# Shaping a nanobody against a UPF0149 family protein

The surface this nanobody covers is formed by two helical stretches of the target and the loop between them. It is rich in acidic side chains, with hydrophobic ones set among them. The target is a UPF0149 family protein from a Gammaproteobacteria bacterium, and the sequence shown may be one domain of it.

Target sequence: MSDEHEEVERRLASADLDLSGAEVHGLLCGLLCGKATDAVELWLAELFPQPEAGDLLFEECRRTLQRLHDRTLASMTDPGMGFTLLLPADQKPIRLRAQGVRDWCEGFLYGLGLAGAADDRTFSQSTKESLLDISEIARMSVDTLDENDEEEEEALMQVTEFLRVAVMLVYDELAGIRAGGHD

Starting nanobody (VHH, 126 residues): QVQLVESGGGLVQAGDSLRLSCAASGRTSRIRAMAWFRQAPGKEREFVAAINWSDGSTYYADSVRGRFTISKDNAKNTVNLRMNSLKSEDTAIYYCAAALLKLEGPYRPEVLYGYWGQGTQVTVSS

Predicted structure:
């Protein structure tokens, strides 16, 4: 269970997909926040533009991604389920984890745009600020991080927790916007 | 292990100027940016200005652009905020903050700042 990111990456690699687990999960979260119709189909179509029928490794990857989707959606709709970002495990080097955070943010913003929710005319100020913050975090430099720096570790952890909360707030707001209306 | 100490706050009249200073001490060699935030009574803390420590690039909130100037003094490990044309809406506790994660952008997200001063009160009366 603590190896979910590594398992997803192994499945992606076995299917010849040069994608990080973090960027794949970020893309899903962006599609879900943007309330894309048939988000799981759009997500899989984006990841597998030309699937090979009967390919066992493709089918194993697809099943793994389907489980990730189901868990992610459940955790976004039920606060007791504990939504988390799919990132490299805590014992991995800080540069890998920070690269995962960048990848996740880039995927998230791309997915939100793909879902058609990039128009900010109806967003609250809080949501606009969160999306701007996510875009700035996506430009974080990883090359200068030091594996032995506890203060940089704490900073990265706080950024990750910020992202977790921000995504849930964006999800809740955009659900309200799309469901909101008079008869 | 970075300590930040603000100074320069006070009570002034609208239209006046003030200069805030923030001295950084301790393990300052890894600071990537320094910033000022402020919190008015009953409001959330908000970004005011930031300066990139390596290239000196500066960034400002729209509400203060053209009135406030952030600058740094490398020899003293200090950052300054010159506040001109003060308005009553500038009344707040002003906090100095330091970031250890390097960005290519304006350093606006509060979450980037791991070290904070205790704050200095600025009060602008009309």
């Amino acid at each position: 269970m603590s190896d979910e990111h590594e398992e997803v990456e192994r499945r992606l690699a076995s299917a010849d997909l040069d994608l990080s687990g973090a960027e794949v999960h970020g893309l899903l979260c962006g599609l879900l926040c943007g309330k894309a119709t048939d988000a799981v189909e759009l997500w899989l179509a984006e990841l597998f533009p030309q699937p090979e029928a009967g390919d066992l490794l493709f089918e194993e990857c697809r099943r793994t991604l389907q489980r990730l989707h189901d868990r992610t959606l459940a955790s976004m709709t039920d606060p007791g389920m504990g939504f988390t970002l799919l990132l490299p495990a805590d014992q991995k080097p800080i540069r890998l984890r920070a690269q995962g955070v960048r990848d996740w943010c880039e995927g998230f913003l791309y997915g939100l745009g793909l879902a058609g929710a990039a128009d900010d005319r109806t967003f609250s100020q809080s949501t606009k600020e969160s999306l701007l913050d996510i875009s700035e975090i996506a430009r974080m430099s990883v090359d200068t991080l030091d594996e032995n720096d506890e203060e940089e570790e704490e900073a990265l952890m706080q950024v990750t927790e910020f992202l977790r909360v921000a995504v849930m707030l964006v999800y809740d707001e955009l659900a309200g916007i799309r469901a909101g209306g008079h008869d | 292990q970075v300590q930040l100490v603000e100074s320069g706050g006070g009570l002034v009249q609208a239209g006046d100027s003030l200069r805030l200073s923030c001295a950084a001490s301790g393990r300052t060699s890894r600071i990537r940016a320094m910033a000022w935030f402020r919190q008015a009574p009953g409001k959330e803390r908000e970004f005011v200005a930031a300066i990139n420590w390596s290239d000196g690039s500066t960034y400002y909130a729209d509400s203060v652009r053209g009135r406030f100037t952030i600058s740094k003094d490398n020899a003293k490990n200090t950052v300054n905020l010159r506040m001109n044309s003060l308005k009553s809406e500038d009344t707040a506790i002003y906090y100095c903050a330091a970031a250890l994660l390097k960005l290519e952008g304006p350093y606006r997200p509060e979450v980037l700042y791991g070290y904070w001063g205790q704050g200095t009160q600025v009060t602008v009366s009309s």

Numbering runs sequentially along each chain and follows no antibody scheme. All structures and binding effects here come from computation, and none is measured.

At the start, binder CDR3 makes most of the contacts, reaching target residues from D133 to F162. In CDR1, binder R27 and R30 form salt bridges with target E151 and D149. Every substitution is in the binder, and each mutant is compared with the working design, the best one so far.

## 1. P109K

P109, in CDR3, rests against target D133 and E136. With lysine in its place, predicted affinity decreases sharply, and the mutant is dropped.

No reliable bound arrangement emerges, so there are no new contacts to examine. A positive charge might seem suited to two acidic neighbours, but a long side chain may be hard to accommodate here.

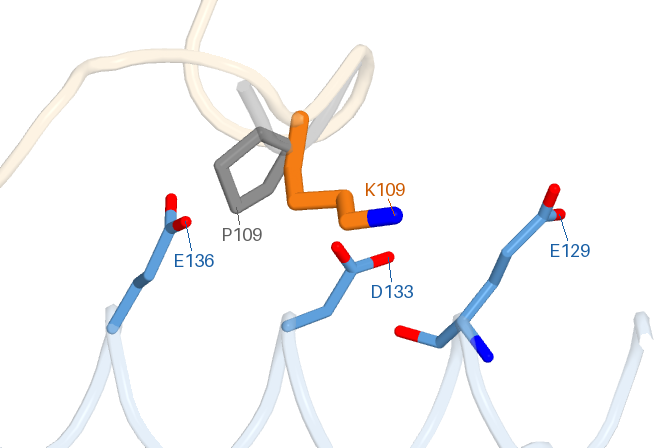
P109K, laid onto the earlier design's pose near target E129, D133 and E136, with the old side chain gray, the new one orange and target residues blue. Only one of the repeated predictions is pictured each time, with dashes for its possible hydrogen bonds; only those that persist from model to model count as bonds in the text.

## 2. L103V

L103, also in CDR3, packs against target M140. Shortening it to valine improves the modelled interface, and this mutant becomes the working design.

Valine keeps the M140 contact. Nearby, the backbone of binder Y107 gains a hydrogen bond to target E136, while binder R108 loses its salt bridge to that residue. The smaller, beta-branched side chain may let the loop settle differently while preserving hydrophobic contact.

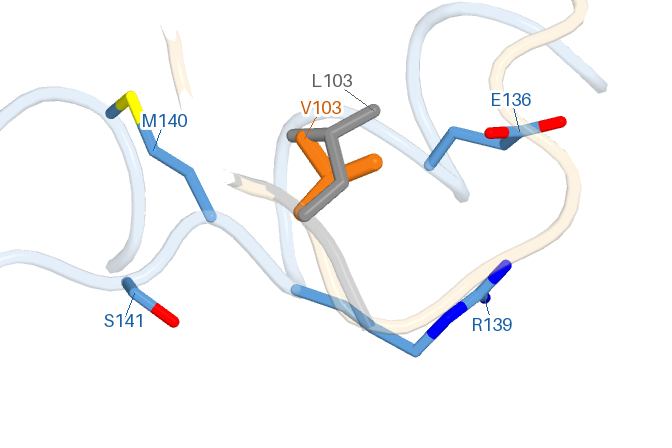
L103V beside target E136, R139, M140 and S141.

## 3. R32K

In the working design, R32 of CDR1 forms a salt bridge with target E152. Predicted binding is essentially unchanged with lysine, so arginine stays.

K32 lacks the bridge and only grazes target T144. This suggests that the ion pair contributes little, as is common where charged groups remain exposed to water.

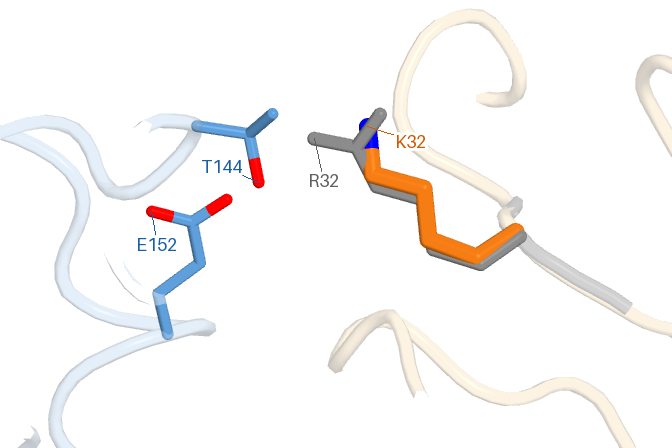
R32K with target T144 and E152.

## 4. E104D and G114Q

Both positions lie in CDR3. E104 hydrogen-bonds through its backbone to target R139, while G114 has no lasting contact. Predicted affinity increases, and both substitutions are carried forward.

D104 preserves the backbone bonds, and Q114 now lies against target A155. Filling the space beside that small residue is a plausible source of the gain, although the two substitutions are not tested separately.

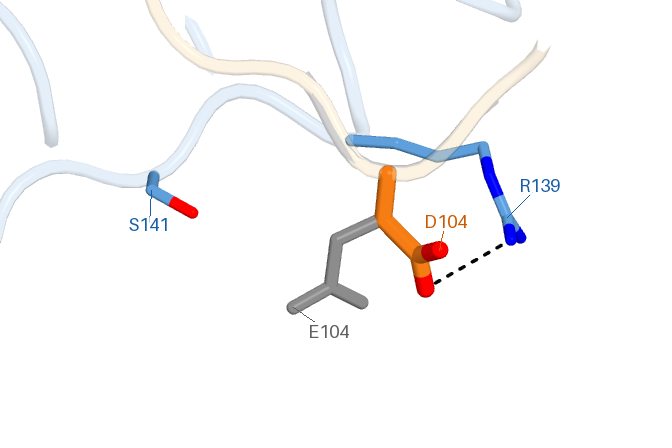
E104D next to target R139 and S141.

## 5. P109N and Q114H

P109 sits on target D133 and E136, and Q114 on target A155. The modelled interface deteriorates with this pair, and neither is kept.

N109 touches D133 and hydrogen-bonds to its backbone, but leaves E136. H114 shifts from A155 to target E154, forming a hydrogen bond there. The backbones of binder V111 and Y113 also bond to target Q158. Additional hydrogen bonds need not help: they must pay for displacing water, and here they may not offset the lost packing.

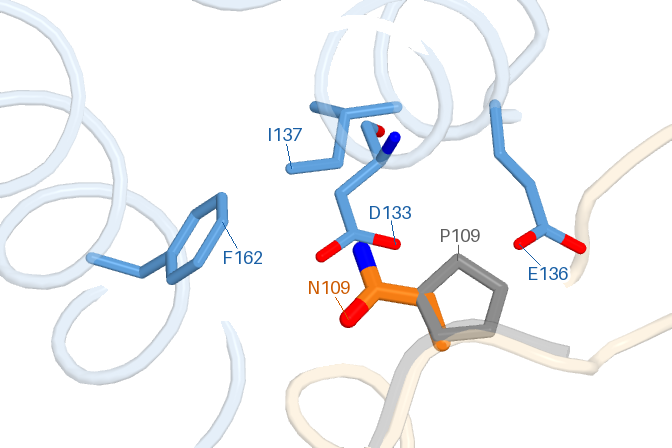
P109N among target D133, E136, I137 and F162.

## 6. N52D and E110Q

Neither N52 in CDR2 nor E110 in CDR3 touches the target consistently. Predicted binding is improved, and the double mutant takes over as the working design.

The new residues make no regular contact either. Elsewhere, the backbones of binder G105 and R108 gain hydrogen bonds to target R139 and E136, respectively. Binder D104 loses its backbone bonds to R139, and V103 loses a contact with E136. The effect appears indirect, and the contacts do not reveal which substitution is responsible.

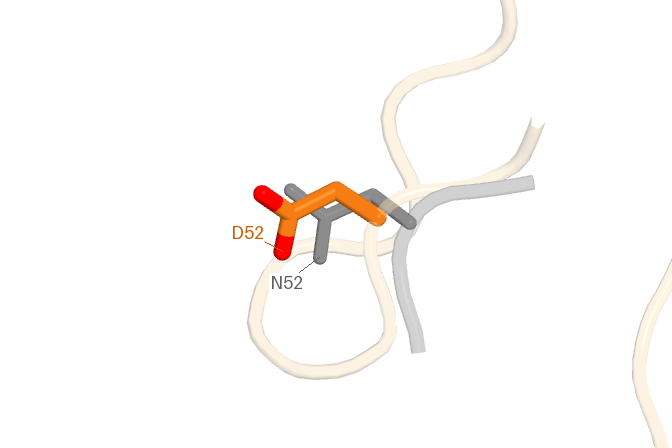
N52D, with no target residue close enough to be drawn.

## 7. L101M, D104N and R108K

In CDR3, L101 lies against target M140 and A155, D104 touches target R139, and the R108 backbone bonds to target E136. Together the three substitutions cause a large decrease in predicted affinity and are discarded.

The complex cannot be modelled with confidence. Each change looks conservative, yet methionine is more flexible than leucine, asparagine removes a charge beside R139, and lysine lacks arginine's broad guanidinium group. Any of these could contribute.

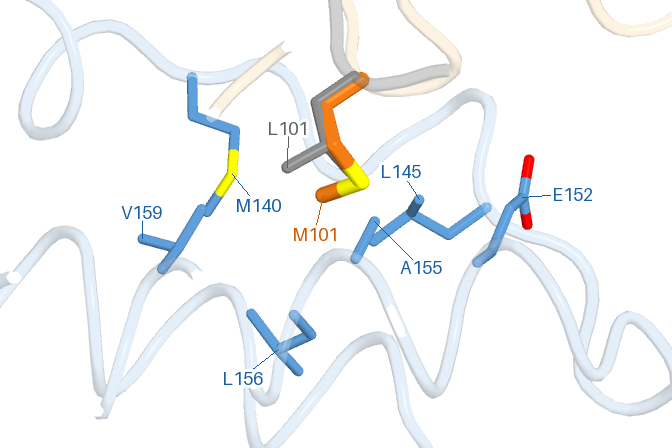
L101M amid target M140, L145, E152, A155, L156 and V159.

## 8. P106K and V111L

P106 leans on target E136, and V111 nestles against target Q158, V159 and F162. The modelled interface deteriorates severely, leaving the working design as it is.

K106 bonds to E136 through its backbone, without a salt bridge. L111 keeps V159 and F162 but exchanges Q158 for target I137. Binder G105 and R108 lose their backbone bonds, while D104 trades packing on target R139 for a backbone bond. Losing proline's rigidity, enlarging residue 111, or both may displace the loop.

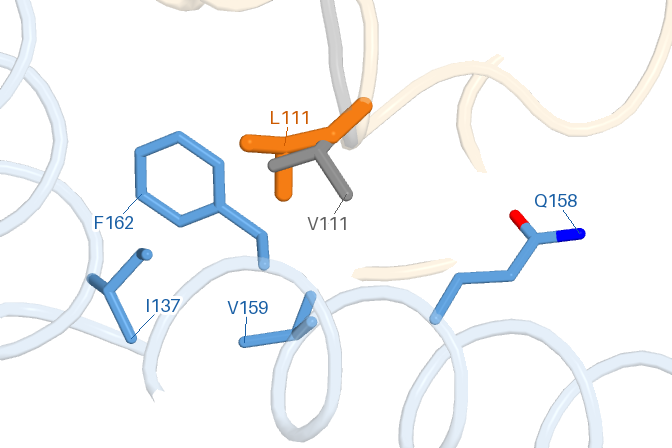
V111L with target I137, Q158, V159 and F162.

## 9. R32K, P109G and Q114Y

At this stage R32 hydrogen-bonds to the backbone of target T144, and P109 still contacts target D133 and E136. Q114 touches target A155 and bonds to target Q158. Predicted affinity increases, so all three substitutions enter the working design.

Y114 spreads across target E151, E154 and A155 and hydrogen-bonds to E154. G109 bonds through its backbone to E136, probably using the amide hydrogen that proline lacks. K32 rests on T144. Binder L112 now reaches E136, and the V111 backbone bonds to Q158. Binder R30 gains packing on target D149 but loses links to T144 and E152.

Since R32K alone was neutral earlier, the CDR3 substitutions are the likelier contributors, though neither is isolated.

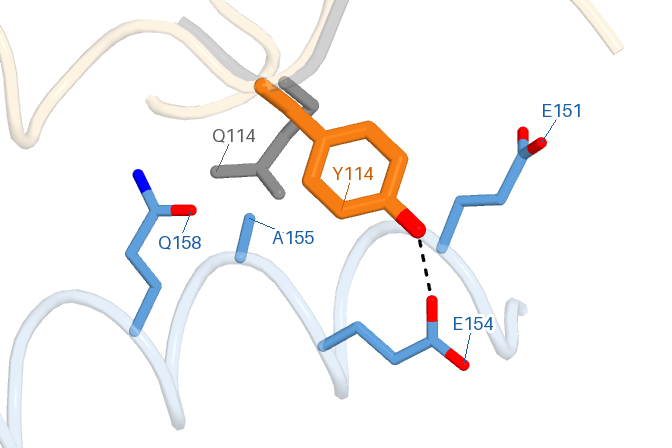
Q114Y alongside target E151, E154, A155 and Q158.

## 10. D104S, G105Y and Y107G

These CDR3 residues address two target side chains: D104 packs against R139, the G105 backbone bonds to R139, and the Y107 backbone bonds to E136. Predicted binding is reduced, and the mutant is set aside.

S104 and G107 merely brush their partners, Y105 makes no stable contact, and binder P106 comes off E136. New contacts from binder L100 to target E152 and binder R108 to target L132 apparently fail to compensate. Moving a glycine changes where a loop can bend, which may explain the lost backbone bonds.

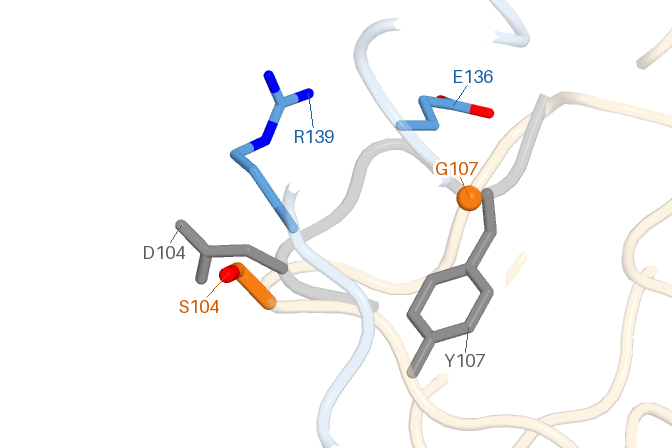
D104S and Y107G near target E136 and R139.

## 11. L101Y, R108N and V111A

L101 contacts target M140 and A155, and the R108 backbone bonds to target E136. V111 packs against target Q158, V159 and F162, with a backbone bond to Q158. Predicted affinity decreases steeply, and none of the three is retained.

No dependable model of the complex results. Tyrosine may be too bulky for the leucine's site, and alanine too small to cover the valine's. A contribution from R108N cannot be excluded.

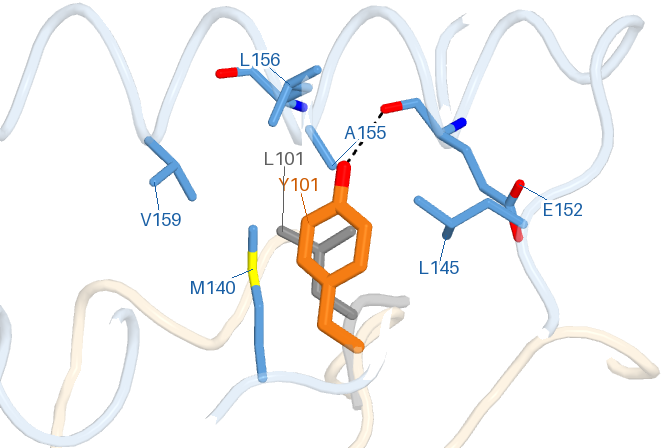
L101Y surrounded by target M140, L145, E152, A155, L156 and V159.

## 12. G109E and Y113H

G109 and Y113, both in CDR3, make backbone hydrogen bonds to target E136 and Q158, respectively. Here predicted binding is greatly reduced, and the working design stands.

The binder's placement is too uncertain to assign contacts. Glutamate would bring negative charge close to target D133 and E136. Because lysine also fared poorly at 109, limited room is an explanation that fits both, although Y113H may share the blame.

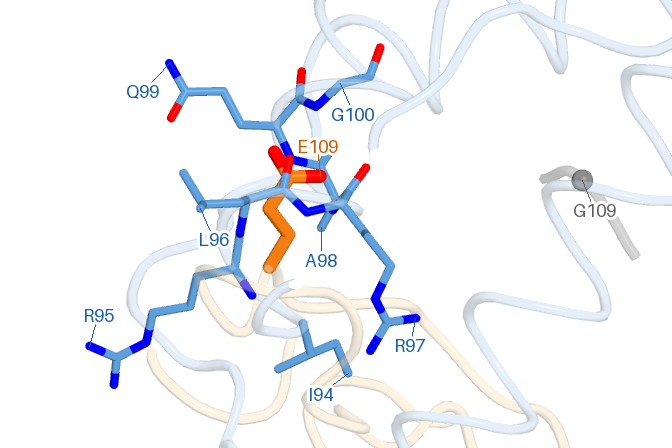
G109E, laid onto the earlier design's pose, with target residues I94 through G100 drawn.

## 13. D104E, G105A and Y114F

D104 and the G105 backbone engage target R139. Y114 covers target E151, E154 and A155 and bonds to E154. The modelled interface deteriorates markedly, so these substitutions go no further.

E104 scarcely reaches R139, and A105 loses its bond, only skimming target E136. F114 retains E154 and A155 but loses E151 and, lacking a hydroxyl, the hydrogen bond. Two separate parts of the interface appear weakened, so the cost cannot be assigned to the hydroxyl alone.

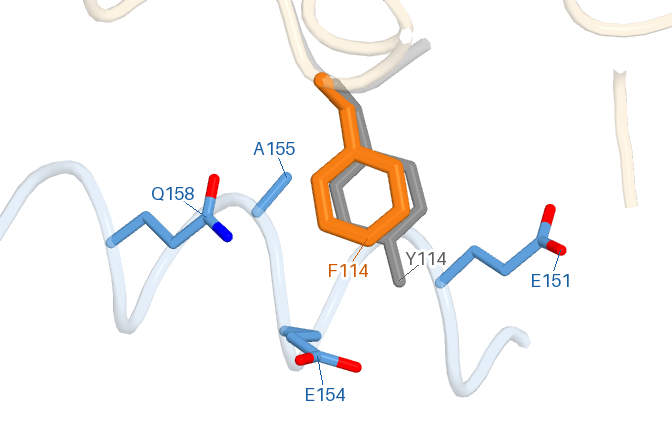
Y114F with target E151, E154, A155 and Q158.

## 14. L100T, G109P and Y114Q

L100, in CDR3, lies on target E151. The G109 backbone bonds to target E136, and Y114 spans target E151, E154 and A155. A large decrease in predicted affinity follows, and the mutant is not adopted.

T100 makes only glancing contacts. P109 returns to target D133 and E136 without the hydrogen bond, and Q114 touches only E154 and A155. Binder D104 and L112 lose their packing and V111 its backbone bond, although Y115 gains contact with E151. The two reversions support the value of glycine and tyrosine together, but L100T confounds the comparison.

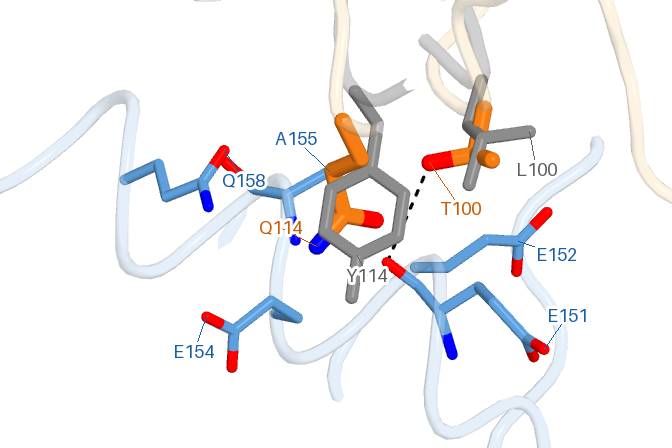
Y114Q and L100T near target E151, E152, E154, A155 and Q158.

## 15. P106R

P106 packs against target E136. With arginine there, predicted binding is reduced, so proline remains.

Like lysine earlier, R106 bonds to E136 through its backbone and forms no salt bridge. Binder G109 and L112 lose their contacts with E136, while D104 gains a backbone bond to target R139. This single substitution suggests that proline helps hold the loop in shape around E136.

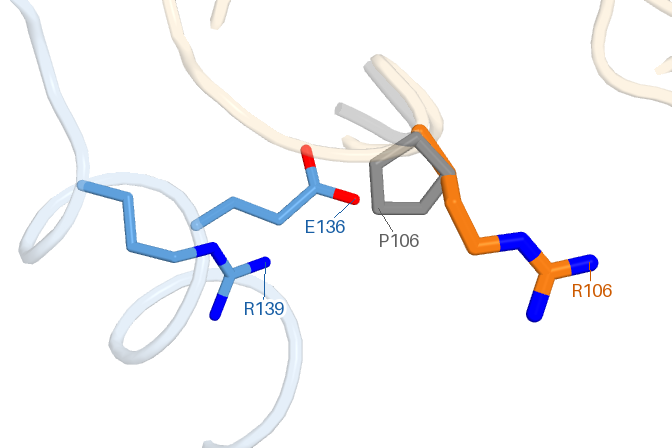
P106R beside target E136 and R139.

## What the target wants from a binder

The best design overall is mutant 9, which carries R32K, N52D, L103V, E104D, P109G, E110Q and G114Y relative to the start. Its predicted binding is greatly improved, and its interface is modelled with confidence.

Final sequence: QVQLVESGGGLVQAGDSLRLSCAASGRTSRIKAMAWFRQAPGKEREFVAAIDWSDGSTYYADSVRGRFTISKDNAKNTVNLRMNSLKSEDTAIYYCAAALLKVDGPYRGQVLYYYWGQGTQVTVSS

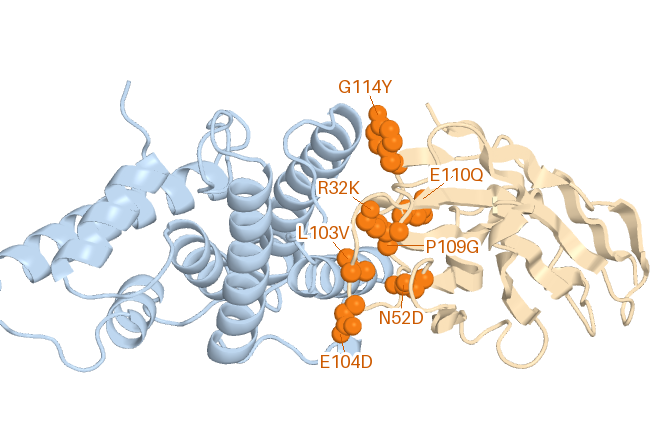
The whole final complex, with the target pale blue, the binder pale orange and side chains that differ from the start as orange spheres.

The predictions favor a CDR3 that places well-sized aliphatic side chains on the target's hydrophobic patches: L101 on M140 and A155, V103 on M140, and V111 on V159 and F162. They also favor tyrosine at binder 114, whose ring covers target A155 and whose hydroxyl can bond to E154. Every mutant altering binder 101 or 111 fares much worse, though always alongside other substitutions.

The binder's backbone supplies much of the polar recognition. Residues 107 to 109 bond to target E136, G105 to R139, K102 to S141, and V111 and Y113 to Q158. The favored loop has a short acidic side chain at 104, glycine at 105 and 109, and proline at 106. At the edge, binder R30 pairs with target D146 and D149, while L100 and Y115 meet target E151.

The predictions argue against long charged side chains at binder 109, against resizing 101 or 111, and against replacing P106 with a basic residue. Although this surface is acidic, they favor close fit and backbone hydrogen bonds over added positive charge.